The target was a bacterial protein with a ribosomal protein eL8/eL30/eS12/Gadd45 domain. Its site lay mainly on helices near the two ends of the chain, where hydrophobic side chains were bordered by lysines and arginines.

Target sequence: MSSEKNRRTANLLSICIKAGKTVRGFDSAVEAVRDGTACCVLTASDSSEKTVKEVGFYCGKFGIRHFRTELSKFDIGRLCGKETGVVAVTDKGFADGFERIISDGSQ

The starting design was a 91-residue minibinder: NEGTPEFRARMTEAFKDLIEALDFLIWAAEESEGRPEAAIRRLYRLRRRARRAVRSGDVRARDLEELIDGVEGINSNFSSLYDYVRRQIAR

This is the structural model for those sequences.
């Protein structure tokens, strides 16, 4: 993902957080996937391989989109106020926006 | 009400948040197959108005409401953001 995609992802995440449409952390994100409130889940670029696989498993099981971002836990932490490798997005419009940004690299 | 520092700070942040949304919407529209030229021109005008308000410090609730209405008329998918920005006016 290019540096421009990183900037757009961070900016959209910032306003998504302000809109109150995120939950942060692995346990909270999985809970949101299980109860149907998650519209997608984002994982940080430096999330452990175990964390990414587990998020992918739950998202796949419940039909929730999973996007691997190039934002670090530090980058996400600056936006959320607490370092985290996993963020669930609870609004479809924002989730569609993240998909648009991350998937645009393919023509 | 609109004269307090707390209100002006809140309005400034709301305008900036709307500008971020406009940046995304302009990018998405410009990357669309078939580029919707009229919608893109309207989005640019709305962003210029919002940027001017932030730059001048003249951040009025009525202007913010008009800008939100304009953006929502072009793209309704970000209703949660529009609701958030409107709530800043009411506070």

All structures and outcomes here were computed by a model, and none was measured in an experiment.

In the starting complex, the binder's first helix ran along the site. Its Glu13 and Asp17 formed salt bridges with target Lys18, while Glu20, Phe24, Trp27 and Ala28 continued the contact surface. Binder Phe78, in a loop, and Ser80, Leu81 and Tyr84, in the fourth helix, formed another patch. Each step made one substitution in the best design so far and was judged against that design.

The first step, E20W, sharply decreased predicted affinity. Binder Glu20 had hydrogen-bonded to target Asn11 and rested against both Asn11 and Ile15. Tryptophan is much bulkier and lacks the carboxylate, but the variant could not be placed reliably on the target, so its contacts remained unknown.

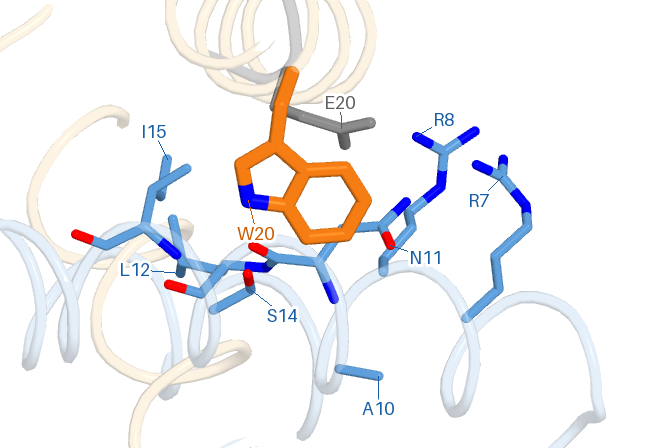
E20W overlaid on the earlier pose, with the old side chain in gray, the new one in orange and target residues, including Asn11, Ser14 and Ile15, in blue. Throughout, dashed lines are the polar contacts of just the one model drawn; the text follows the consensus of the predictions, so the two can differ.

Next, F24L was predicted to be highly damaging. The ring of binder Phe24 had lain against target Gly97 and Ile101. Glycine leaves a shallow patch on a helix that a flat ring can cover, and leucine may have lacked the necessary breadth. No dependable binding arrangement emerged to confirm this.

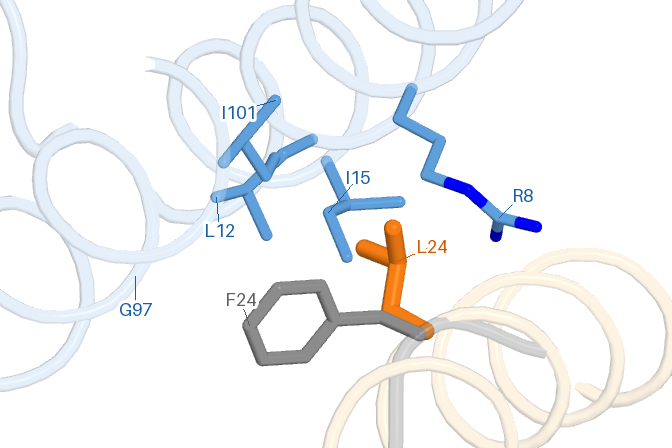
F24L superimposed on the earlier pose, near target Leu12, Gly97 and Ile101.

With W27K, the modelled interface deteriorated severely. Binder Trp27 had packed against target Arg8, Arg100, Ile101 and Asp104, whereas the variant's placement was uncertain. Lysine removed a broad aromatic surface and would have brought a positive charge close to the arginines, either of which could explain the loss.

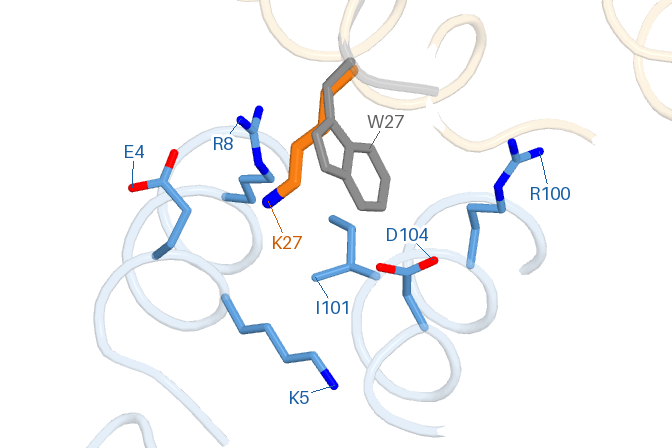
W27K laid onto the earlier pose, among target Arg8, Arg100, Ile101 and Asp104.

Y84Q, in the fourth helix, was expected to reduce affinity greatly. Binder Tyr84 had leaned on target Lys18 and Ala19. A ring can cover the hydrocarbon part of a lysine and an alanine's methyl group, which the flexible, polar glutamine probably did less well. The model offered no convincing complex for this variant.

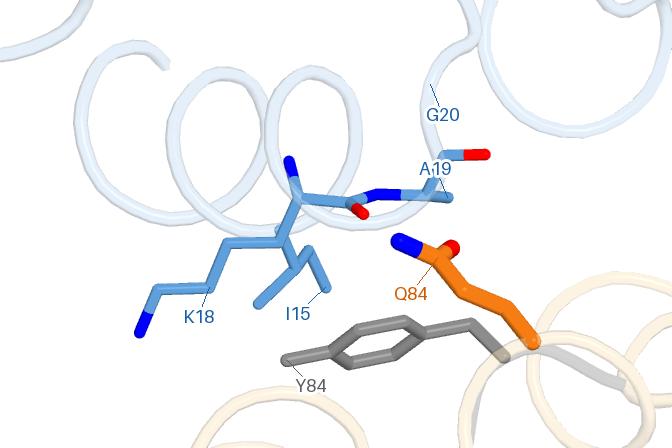
Y84Q overlaid on the earlier pose, beside target Ile15, Lys18 and Ala19.

The substitution E20I produced a large decrease in predicted affinity. Isoleucine could not reproduce the hydrogen bond from binder Glu20 to target Asn11. It might have suited the neighbouring target Ile15, but the binder's position was too uncertain to show any compensating contact.

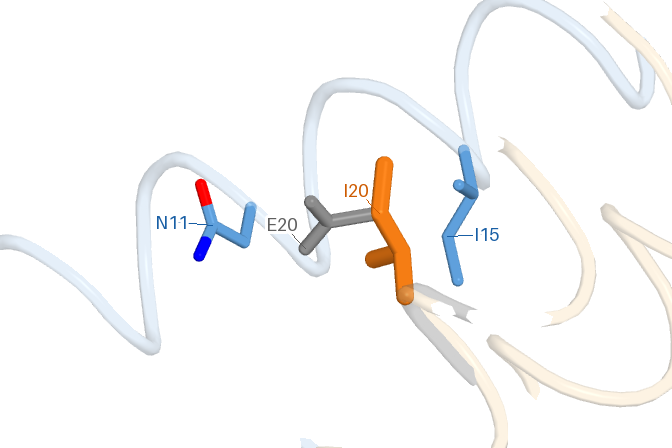
E20I superimposed on the earlier pose, with target Asn11 and Ile15.

F24S made the modelled interface deteriorate markedly. Small, polar serine offered little to replace the ring that had covered target Gly97 and Ile101, and no reliable complex was obtained. Together with the leucine result, this suggested that the position needed a large nonpolar surface.

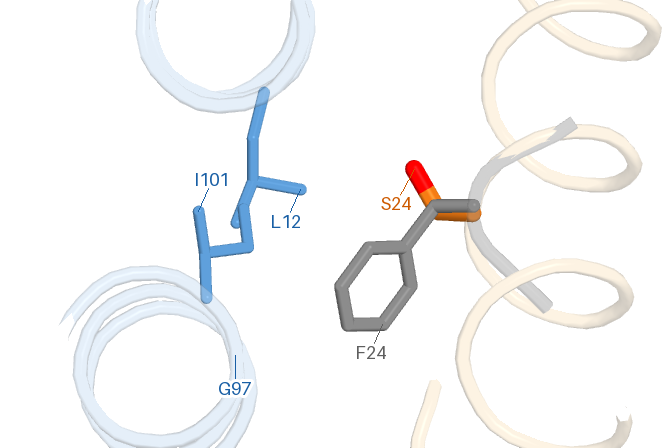
F24S laid onto the earlier pose, facing target Leu12, Gly97 and Ile101.

At the next step, L81S was predicted to be very damaging. Binder Leu81 had sat against target Ile15 and Phe94, a hydrophobic patch where a serine hydroxyl would probably find little to compensate for losing water. The variant had no well-defined binding mode, and the starting design remained the best so far.

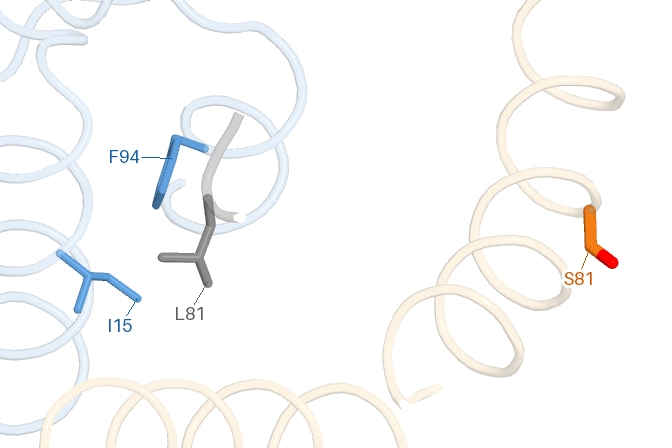
L81S overlaid on the earlier pose, next to target Ile15 and Phe94.

V85L, in the fourth helix, greatly increased predicted affinity and was carried forward. Neither valine nor leucine at this position made a persistent contact with the target. Elsewhere, some packing was actually lost: binder Glu20 with target Ile15, binder Trp27 with target Asp104, and binder Phe78 with target Leu12. The contacts therefore did not explain the gain. Leucine favors helices more than the beta-branched valine does, so it may have steadied the helix carrying Leu81 and Tyr84, or improved packing within the binder.

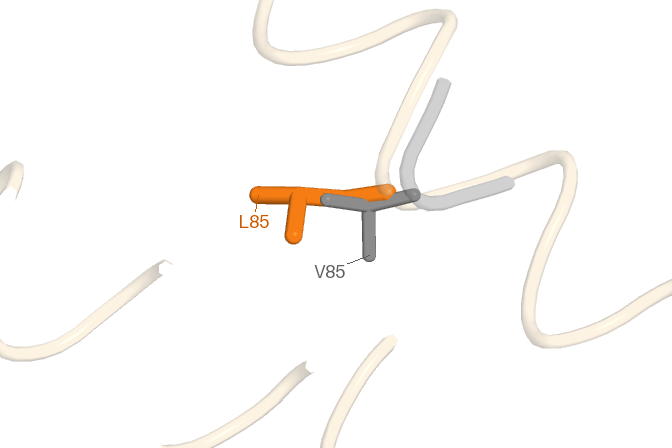
V85L in close-up, with no target residue near enough to be drawn.

In the design now carrying Leu85, W27Q was expected to reduce affinity substantially. Where tryptophan had packed against target Arg8, Arg100 and Ile101, glutamine only grazed Arg8, Arg100 and Asp104. The effects spread along the helix. Binder Phe24 left target Gly97 and met Arg8 and Leu12, binder Glu20 regained target Ile15, and the backbone hydrogen bond from binder Ala28 to target Arg100 disappeared. The large ring apparently helped to set the position of this whole segment.

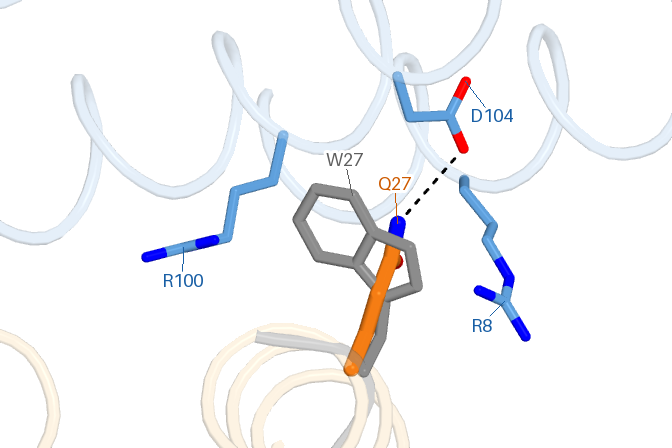
W27Q with the old binder laid onto the new pose, near target Arg8, Arg100 and Asp104.

E20H was predicted to be tolerated, with essentially no change in affinity. Histidine lay against target Asn11 just as glutamate had, suggesting that a negative charge was dispensable here in this design. With no clear gain, the substitution was not kept.

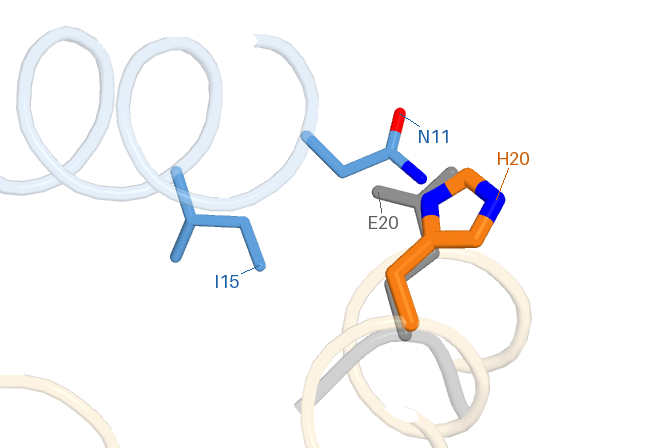
E20H beside target Asn11 and Ile15.

Predicted affinity decreased steeply with F24G. Removing the side chain abolished the packing against target Gly97 and Ile101 and left only a faint contact with Arg8. Binder Ala28 also lost its backbone hydrogen bond to target Arg100. Glycine may have loosened the helix, but the missing ring was the feature shared with the leucine and serine variants.

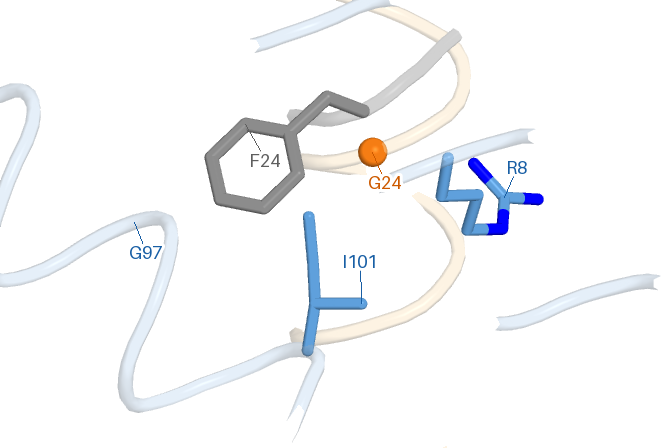
F24G with target Arg8, Gly97 and Ile101.

W27Y was expected to reduce affinity, though less severely than glutamine had. Tyrosine kept the same target partners as tryptophan, namely Arg8, Arg100 and Ile101, so these alone did not account for the decline. An aromatic face suits the flat guanidinium groups of arginines, and the smaller ring plausibly covered them less completely.

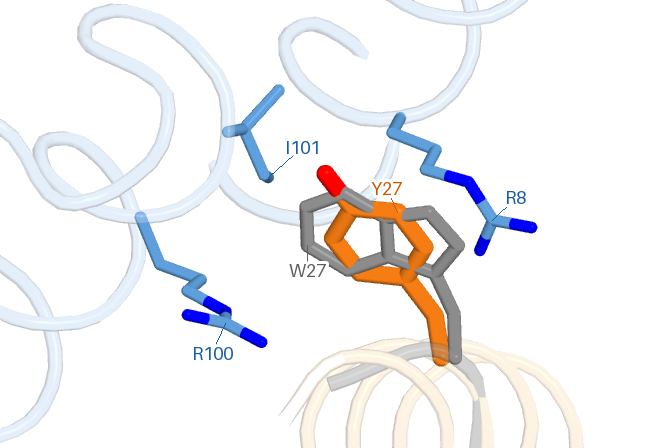
W27Y among target Arg8, Arg100 and Ile101.

When E20W was made in the Leu85 design, the modelled interface deteriorated. Tryptophan retained the contact with target Asn11 and also reached Ile15, yet the added contact brought no net benefit. Its bulk may have been awkward to accommodate in a spot that had accepted the smaller histidine.

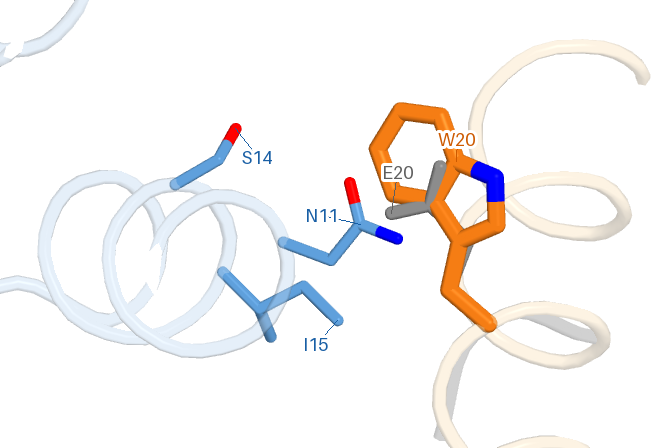
E20W near target Asn11, Ser14 and Ile15.

A28I was predicted to be damaging. Binder Ala28 had formed a hydrogen bond to target Arg100 through its backbone, whereas isoleucine packed against that arginine instead. Binder Phe24 also gained contact with target Leu12. The larger side chain probably hindered the arginine's approach to the backbone, and the extra packing did not make up for it.

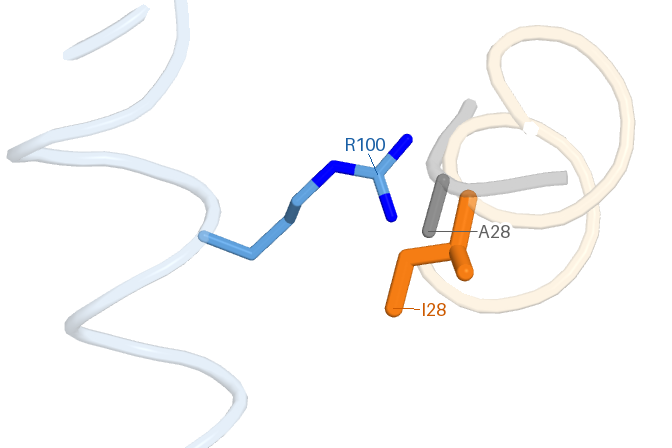
A28I next to target Arg100.

Q88E, in the fourth helix, left predicted affinity about the same and was not retained. Neither glutamine nor glutamate engaged the target consistently. Although the site was rich in positive charge, an acid placed outside the contact surface seemed to gain nothing from it.

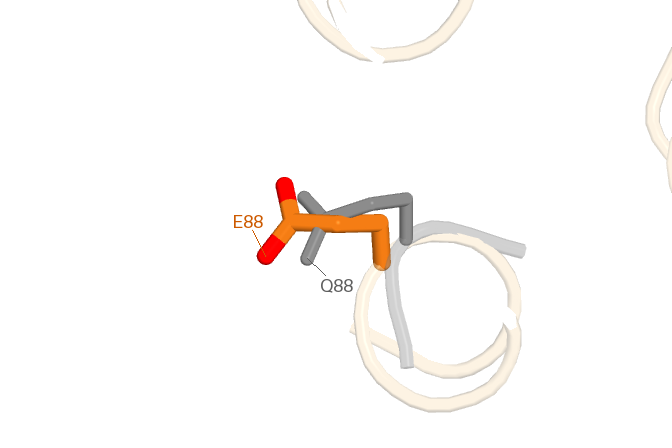
Q88E in close-up, with no target residue within drawing distance.

E20I, this time made alongside Leu85, was expected to enhance affinity and was kept. Isoleucine preserved the packing against target Asn11 and added Ile15, a natural partner for a compact hydrophobic side chain. Packing was also gained between binder Asp17 and target Lys18, binder Phe78 and target Leu12, and binder Leu81 and target Ile15. The same substitution had been predicted to be highly damaging in the starting design. One possible reason is that Glu20 had supplied a hydrogen bond there, whereas in the Leu85 design it only rested against target Asn11 and was less costly to replace.

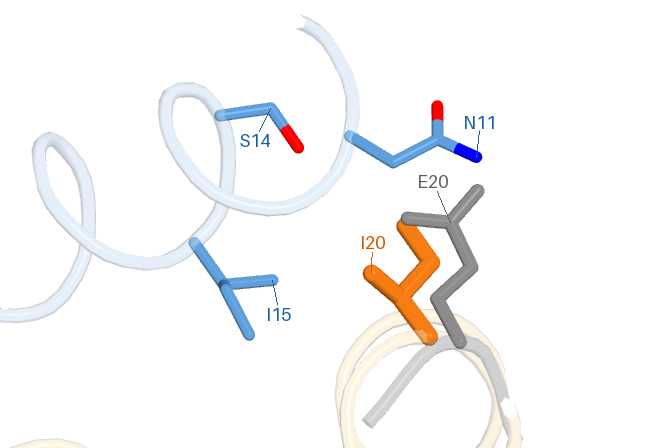
E20I with target Asn11, Ser14 and Ile15.

The best design overall combined V85L and E20I. Its predicted affinity was far greater than that of the start, and its interface was modelled with confidence.

Final sequence: NEGTPEFRARMTEAFKDLIIALDFLIWAAEESEGRPEAAIRRLYRLRRRARRAVRSGDVRARDLEELIDGVEGINSNFSSLYDYLRRQIAR

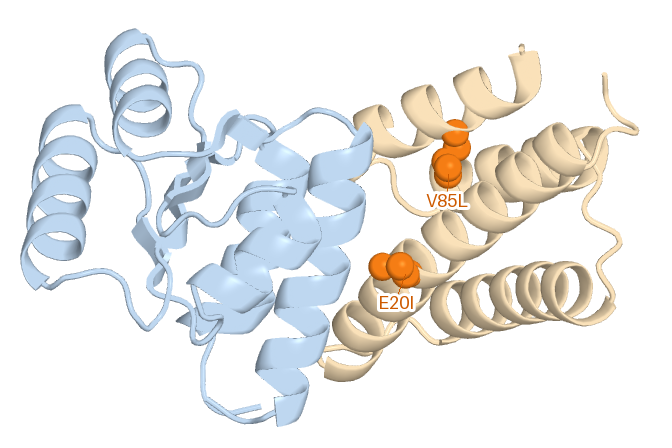
The whole final complex, with the target in pale blue, the binder in pale orange and the substituted side chains, Ile20 and Leu85, as orange spheres.

Against this target, the predictions favored large aromatic side chains on the binder's first helix: phenylalanine at position 24 over target Gly97 and Ile101, and tryptophan at 27 against target Arg8, Arg100 and Ile101. They preferred a small alanine at 28, whose backbone could bond to target Arg100. On the fourth helix, they favored Leu81 against target Ile15, Tyr84 against target Lys18, and leucine over valine at 85, despite its lack of steady target contact. With Leu85 present, isoleucine was the best of the residues tried at 20, beside target Asn11 and Ile15. The salt bridges from binder Glu13 and Asp17 to target Lys18, the hydrogen bond from binder Ser80 to target Asp91, and the packing of binder Phe78 against target Leu12 and Phe94 completed the modelled interface, although those binder positions were never varied.

The predictions argued against shrinking the rings at binder positions 24 and 27, putting polar side chains in place of Leu81 or Tyr84, and adding the bulk of tryptophan at 20 or isoleucine at 28. They also favored judging each substitution in the design that would carry it, since isoleucine at 20 was predicted to be advantageous only once leucine occupied position 85.